# Changes to a minibinder against a MarR family regulator

The target was a MarR family winged helix-turn-helix transcriptional regulator from Burkholderiales.

Target sequence: MSDHIHHTLPFLINRIAATVSAWVNQQFLSLGLNVYSARVLILLHLDGEHSVGHLALQSSLEQSTLSHILIRLEKQGLIKRMRQPSDNRSVLVTLTPEGKVLAKQCWKAVKTHDSMLREGLASADAQELVKLLNRTYENVHLFKGNKMNATSSAVMAPVSKKKTNSKKSKTT

Starting binder: SYMEFYEEVVAADPDAMFLVDHLDGKEAQKIGAIVDEARAKGYSDEETIAKMRAVLEKAVKEGVMDEKLMNGLLEAFADALQ

A model of the two together, with the target as the first chain:
Amino acid sequence: MSDHIHHTLPFLINRIAATVSAWVNQQFLSLGLNVYSARVLILLHLDGEHSVGHLALQSSLEQSTLSHILIRLEKQGLIKRMRQPSDNRSVLVTLTPEGKVLAKQCWKAVKTHDSMLREGLASADAQELVKLLNRTYENVHLFKGNKMNATSSAVMAPVSKKKTNSKKSKTT
Amino acid sequence: SYMEFYEEVVAADPDAMFLVDHLDGKEAQKIGAIVDEARAKGYSDEETIAKMRAVLEKAVKEGVMDEKLMNGLLEAFADALQ
């Protein structure tokens, strides 16, 4: 066990993430984007069109958060949202031609930052680091059964639904 | 600049990164300009936050940000300005 906080996984992960986000936001601010909206564009570029639900899962964003991002991206002319004829509740998200151009730029920036993070690491060590980080991420899902981590629940809870409460706010 | 302020916010509270990373370039540019002006002219933290709130309230009205995110951002900004 580490005898001080900055040898713990949560602390190290947060420090690295903050630095990466600073680098990425430097690239994206002039484009009207942020790290999360760029992530959405990149996922659409690499994997093609998504339903909103699948996009939330792949981006690790709550659906309400993703909804706000999609509204902004649509206003910017970067995506289109289309209701599927076979399922009125399913909405597909696709890139526009302008969105494809920007998504490619975002992906190049991510690859550049990935190379910077790998600098000084042997290739085998960098590959092992990726595997260990993914394995660590799998542990996040294990917290659901006992205590429902507030942060993990917020990230994962909107994946499959808006809440079992069925919109009790009832407005009508 | 906004990126200088961004780094100050995250330095004050690393968990604030998860909030400030939701700012797009439009709001980020305005927030950065507000900070730069406040520092140049010696505006109070309360005045600076009030101006930032106005920027974020517009984003909420436009449907691209919710009130919880806005309030969390303003709290993180206030902490960084202290």

All structures and effects on binding described here were computed, and none was checked by experiment.

## 1. D21N/D24E

This variant removed a negative charge in the binder's helix 2 and lengthened an acidic side chain in the following loop. The starting design, the first parent, had no reliable placement on the target, so neither aspartate had known partners.

The variant ranked worse and was dropped. Its placement was also uncertain, leaving no contacts to explain the result.

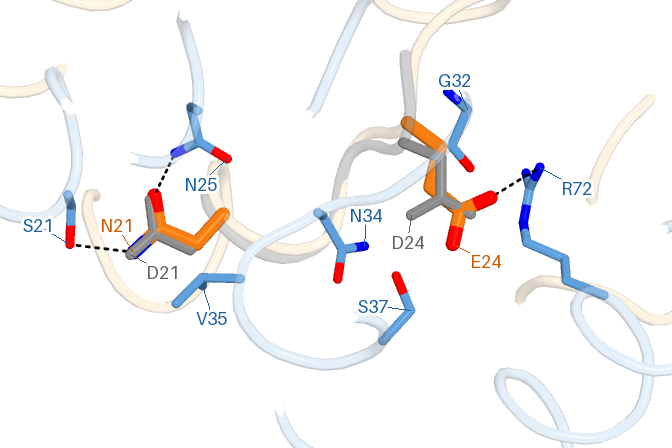
D21N and D24E near target S21, N25, V35 and R72, with old side chains in gray, new ones in orange and target residues in blue. The close-ups each come from a single predicted structure, whose polar contacts are dashed; only those that persist from model to model count as bonds in the text.

## 2. F18S

A small polar serine replaced F18 of helix 2, whose partners were likewise unknown.

This ranked worse than the parent, again without a trustworthy binding mode. Losing hydrophobic surface may have mattered, but no contacts could confirm it.

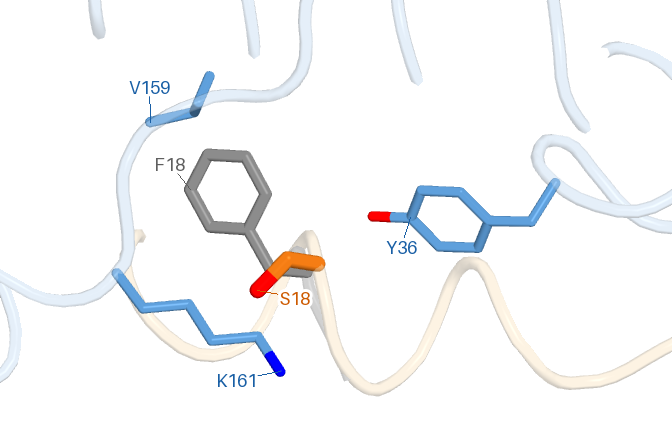
F18S near target Y36, V159 and K161, with the old binder overlaid on the new pose.

## 3. M17F/V64L

M17 in helix 2 and V64 in the loop after helix 4, neither with established contacts, became larger hydrophobic residues.

The pair ranked better and became the parent, now with a well-defined pose. F17 lay against target A17, A18 and S21, whose small side chains leave room for a ring. L64 packed against target I71 and R72 and made a backbone hydrogen bond to R72. Two separate nonpolar anchors probably settled the binder, though their individual shares were unknown.

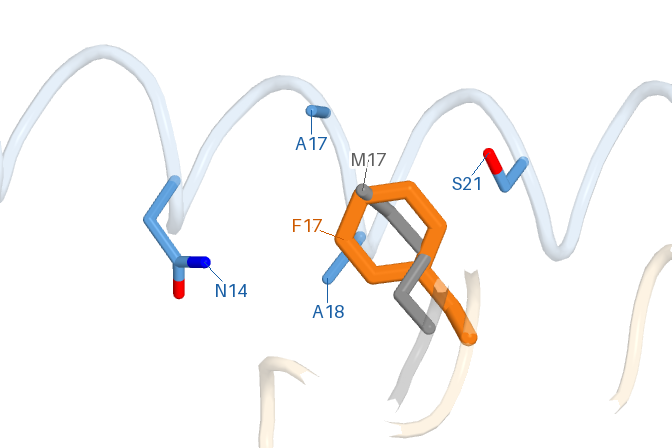
M17F beside target N14, A17, A18 and S21.

## 4. F18I/E62A

Binder F18 had a backbone hydrogen bond to target Y36 and rested against target K168. E62, in helix 4, only grazed target I71 and K75.

The ranking hardly moved, and the parent was kept. In a shifted pose, I18 retained the bond to Y36 without the K168 contact, while A62 made a backbone hydrogen bond to K75. Position 18 apparently did not need to be aromatic, although the two changes could have offset each other.

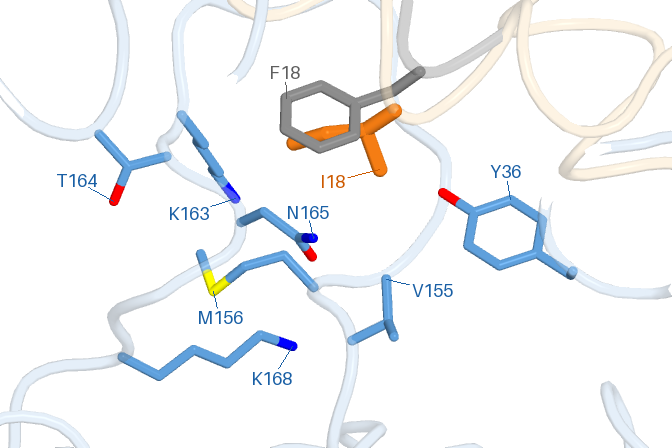
F18I with target Y36, K168 and nearby residues of the target's tail.

## 5. P14K/E62W/D66S

All three binder residues made only light contact: P14 of helix 2 with target N14 and A18, E62 with target I71 and K75, and loop residue D66 with target H68.

The variant ranked far worse, and its pose became uncertain. Losing the rigid proline or crowding the edge of the interface with tryptophan might have been responsible, but no single change could be blamed.

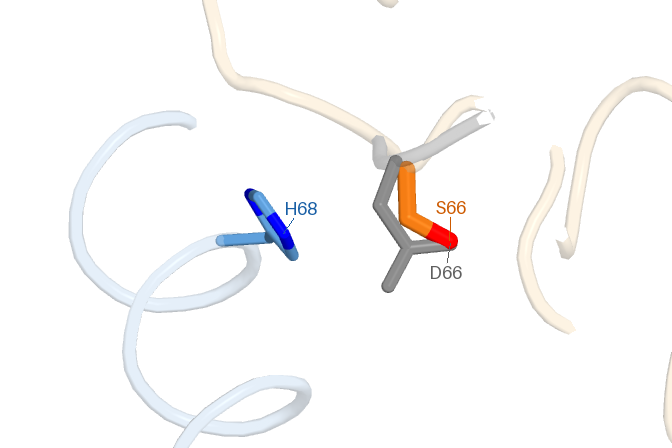
D66S beside target H68, with the variant overlaid on the parent's pose.

## 6. D15W

Tryptophan replaced D15 in helix 2, which had been hydrogen-bonded to target N14.

It ranked about level with the parent and was not kept. W15 packed against N14 instead, and binder Y6 gained a hydrogen bond to target S21. These gains seemed only to balance the lost polar contact.

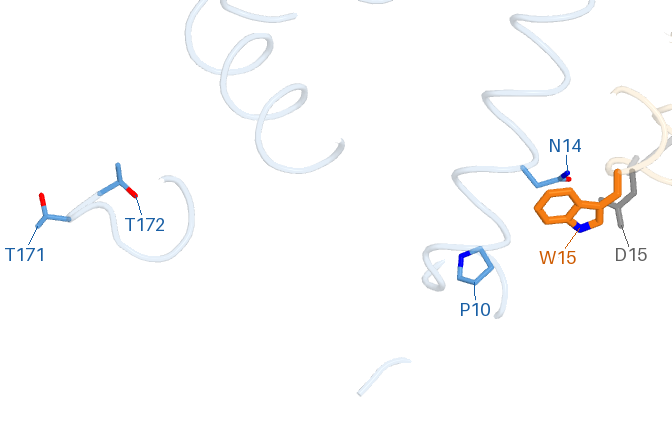
D15W near target P10, N14, T171 and T172.

## 7. Y6V/F18Q/V20S

Binder Y6, in helix 1, lay against target A22. F18 contacted target Y36 and K168, and V20 in helix 2 brushed target N25.

Together the changes ranked worse. V6 and S20 had no consistent partners, Q18 only skimmed Y36, and binder D21 lost its hydrogen bond to target S21. Making these side chains smaller or more polar probably loosened the fit in several places.

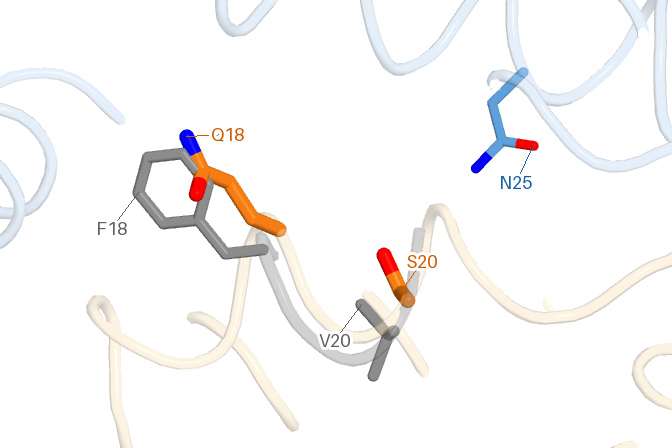
F18Q and V20S with target N25, the old binder overlaid on the new pose.

## 8. F18Q

Here glutamine alone replaced F18, the binder residue with a backbone bond to target Y36 and packing against target K168.

This too ranked worse. Q18 made only glancing contact with target N14 and Y36, and the hydrogen bond was gone. Since serine had also done poorly while isoleucine was tolerated, a hydrophobic side chain probably helped hold this stretch of backbone in position.

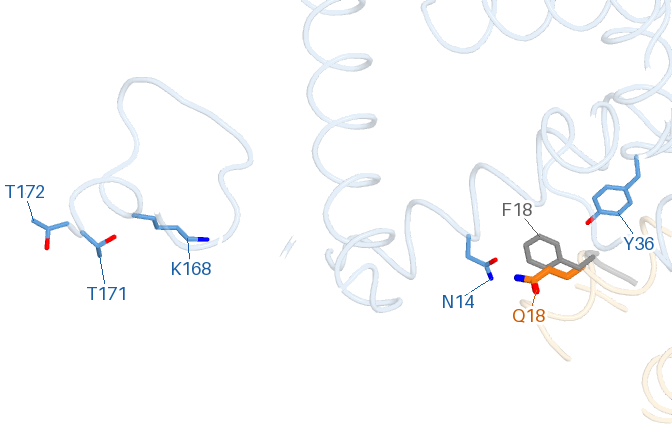
F18Q among target N14, Y36 and K168.

## 9. P14L/D15S/H22S

These changes all fell in helix 2. P14 lightly touched target N14 and A18, and D15 hydrogen-bonded to N14. H22 made a backbone hydrogen bond to target N34 and leaned on target Y36.

A far worse ranking followed, with no dependable pose. Serine was probably too small to cover Y36 as histidine had, but the changes at the other end of the helix could equally have contributed.

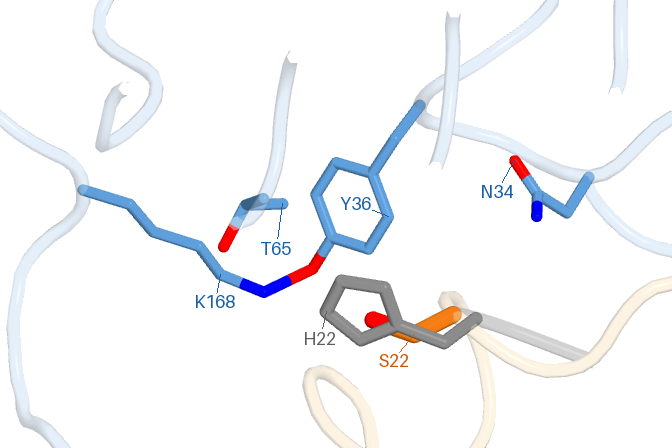
H22S near target N34, Y36 and T65, with the variant overlaid on the parent's pose.

## 10. E7N/D21Y/K30E

Binder E7 in helix 1 and K30 in helix 3 had no regular contact with the target. D21 hydrogen-bonded to target S21 and N25, packed against target V35 and Y36, and shared a backbone-to-backbone hydrogen bond with V35.

This variant ranked better, and all three changes were carried forward. Y21 gave up the bonds to S21 and N25 but kept the backbone bond and packed against target S21, V24, N25, V35 and Y36. N7 just reached target A22, and E30 stayed clear.

Elsewhere, binder M3 gained packing on A22, Y6 gained hydrogen bonds to target S21 and its backbone, and F18 lost contact with target K168. Tyrosine filling a partly nonpolar site was a plausible explanation, though it was not tested alone.

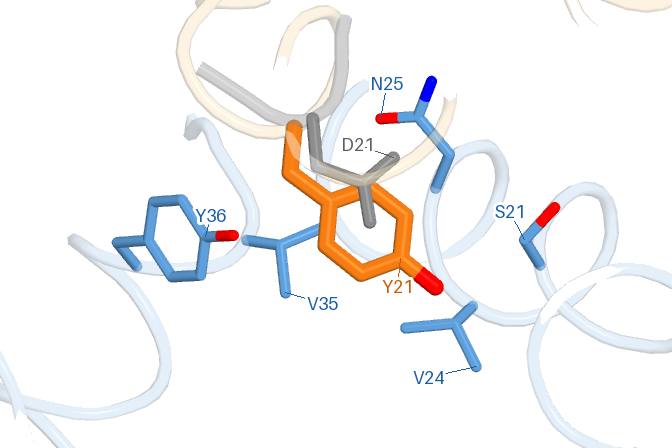
D21Y among target S21, V24, N25, V35 and Y36.

## 11. H22M/G63H/D66H

Binder H22 contacted target N34 and Y36. In the loop after helix 4, G63 had a backbone hydrogen bond to target H68, which D66 touched faintly.

The variant ranked far worse and could not be placed reliably. Glycine permits backbone angles that other residues resist, so histidine may have distorted the loop. Losing the ring at position 22 was another possible cause.

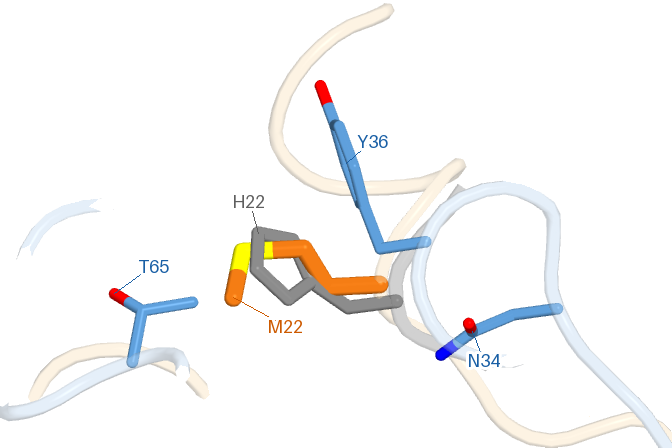
H22M near target N34, Y36 and T65.

## 12. F18Y/E62P

Binder F18, still bonded through its backbone to target Y36, gained a hydroxyl. Proline replaced E62, which in this parent formed a salt bridge with target K75.

The result ranked far worse, without a settled pose. Proline removed the charge and could have disrupted the end of helix 4, while the hydroxyl added polarity where polar residues had already fared poorly. The two effects could not be separated.

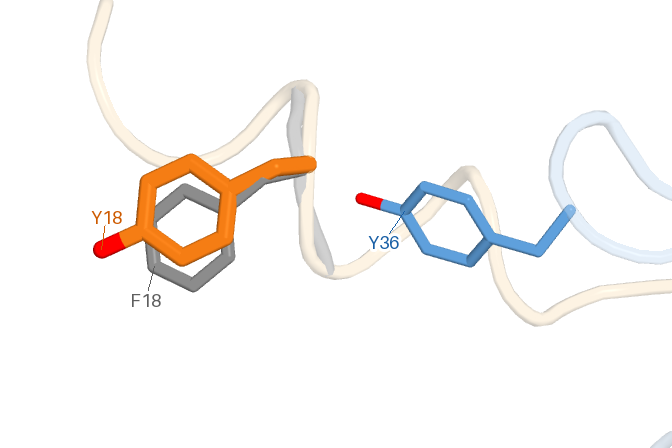
F18Y beside target Y36, with the variant overlaid on the parent's pose.

## 13. Y2T/Y21M

Two binder tyrosines were replaced. Y2 in helix 1 rested on target L29, and Y21 filled the site formed by target S21, V24, N25, V35 and Y36.

The pair ranked far worse, and the binding mode became unclear. A short threonine and a flexible methionine probably could not reproduce the broad packing of the rings, though either loss might have dominated.

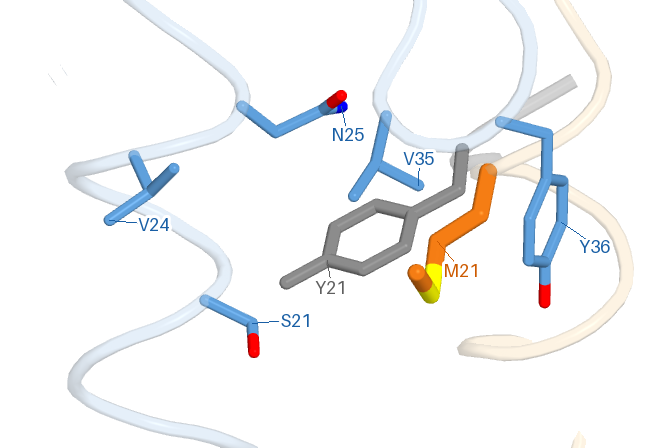
Y21M with target S21, V24, N25, V35 and Y36.

## 14. V20L

Leucine replaced binder V20, which made only marginal contact with target N25.

This single change ranked far better and gave the new parent. L20 still only brushed N25, so the contacts did not explain the gain. Leucine favors helices more than valine does, and it may have steadied helix 2 or improved packing within the binder.

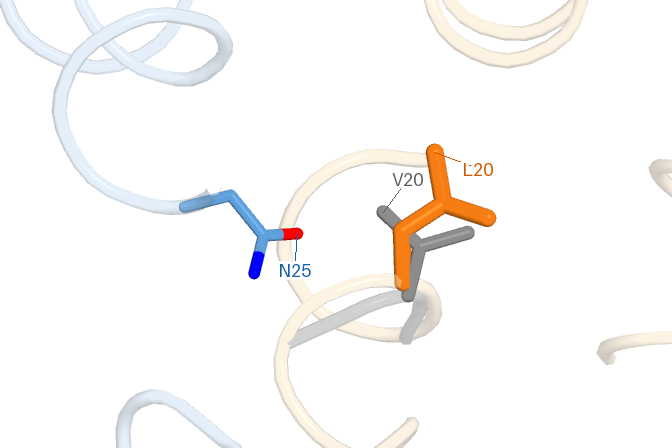
V20L beside target N25.

## 15. A54P

Proline replaced A54, a residue of the binder's helix 4 with no persistent target contact.

The ranking was essentially unchanged, so the parent stayed. P54 also lay off the interface. Proline usually strains a helix, and this result said little about whether the fold would remain as stable.

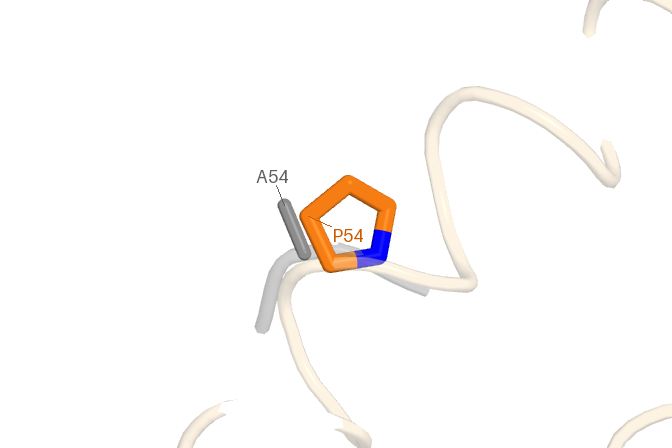
A54P, with no target residue close enough to be drawn.

## 16. R39K/A50E

Neither binder R39 in helix 3 nor A50 in helix 4 engaged the target consistently.

The variant ranked about the same and was set aside. K39 and E50 found no lasting partners either, which probably explained why a conservative swap and an added charge mattered so little.

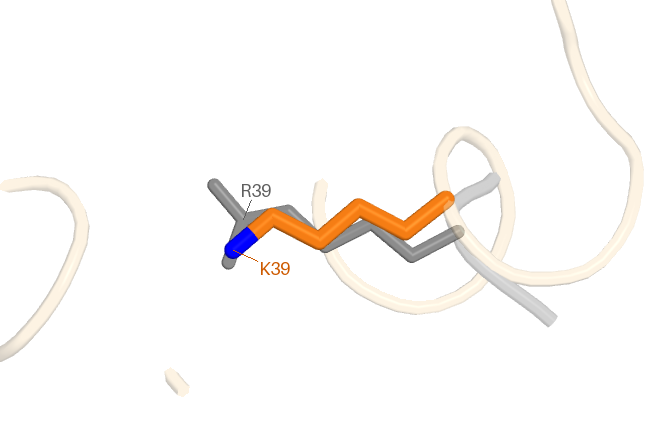
R39K, with no target residue near enough to be shown.

## 17. K26N/E62K/A76V

Binder K26 in helix 3 and A76 in helix 5 had no stable target contacts. E62 held target K75 through both a salt bridge and a backbone hydrogen bond.

This combination ranked far worse. K62 lost both interactions and scarcely touched K75, while N26 and V76 remained off the interface. Repulsion between the two lysines was a likely cause, although the other changes could have disturbed the binder's fold.

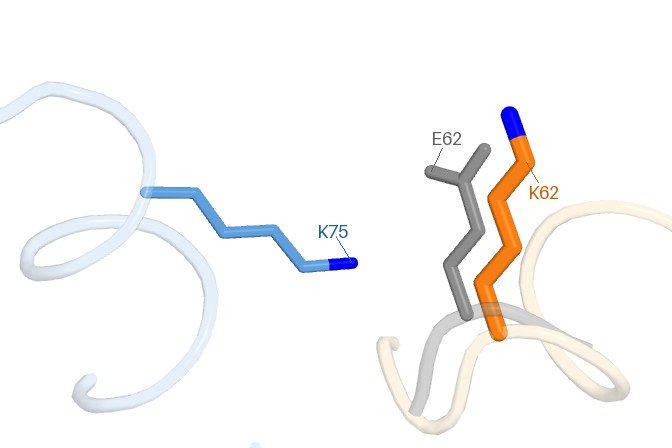
E62K beside target K75.

## 18. F18P/A59V/E62K

Binder F18 had its backbone bond to target Y36, A59 in helix 4 had no regular partner, and E62 was paired with target K75.

The variant ranked worse and was not adopted. P18 and K62 kept the backbone bonds, V59 grazed target R72, and binder H22 gained packing on target T65. The salt bridge was again missing, and its loss may have outweighed the added contacts, as might strain from proline in helix 2.

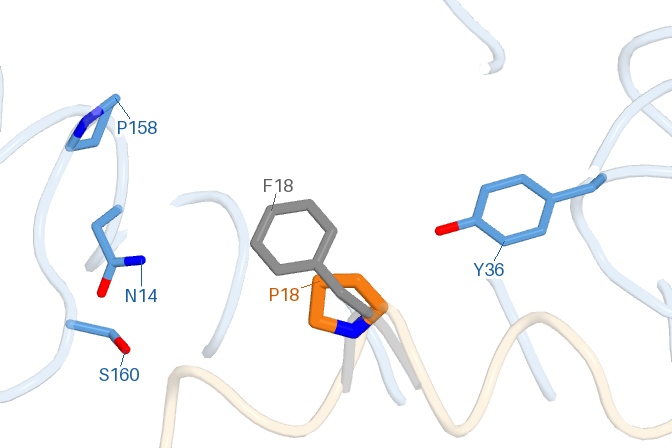
F18P near target N14, Y36, P158 and S160.

## The final design

The best design came from variant 14 and carried E7N/M17F/V20L/D21Y/K30E/V64L. It ranked far better than the start and had a confidently predicted interface.

Final binder: SYMEFYNEVVAADPDAFFLLYHLDGKEAQEIGAIVDEARAKGYSDEETIAKMRAVLEKAVKEGLMDEKLMNGLLEAFADALQ

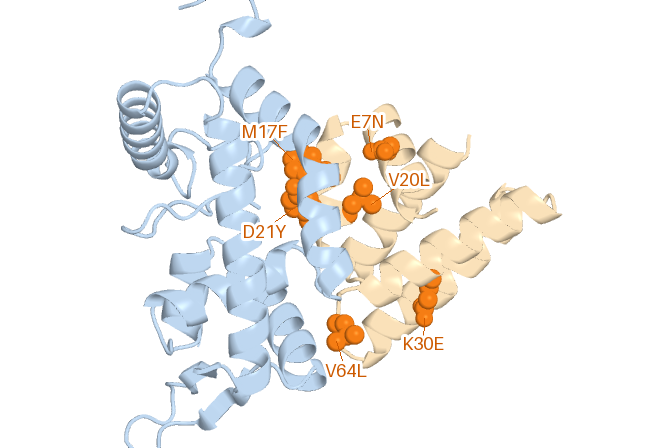
The final complex, with the target in pale blue, the binder in pale orange and side chains that differ from the start as orange spheres.

## What the predictions favored for this target

The predictions favored large side chains on the binder's helix 2: F17 over target A17, A18 and S21, Y21 among target S21, V24, N25, V35 and Y36, and H22 against Y36. Backbone hydrogen bonds tied positions 18, 21 and 22 to target Y36, V35 and N34. Position 18 did best with phenylalanine or isoleucine, and leucine at 20 clearly outranked valine despite little target contact. Helix 1 extended the packing, with Y2 on target L29, M3 on target A22 and Q26, and Y6 on target S21, A22 and N25.

A second patch paired hydrophobic packing with complementary charge. Binder L64 sat on target I71 and R72, and the backbone of G63 bonded to target H68. Acidic binder residues formed salt bridges, D24 and E27 with target R72 and E62 with target K75.

The clearest thing to avoid was a polar serine or glutamine at position 18. Variants that put lysine, proline or tryptophan at 62, or replaced binder Y2, Y6, P14, Y21, H22, G63 or D66, also ranked lower, though always with other changes present. The changes tried at positions 15, 39, 50 and 54 made little difference to predicted binding.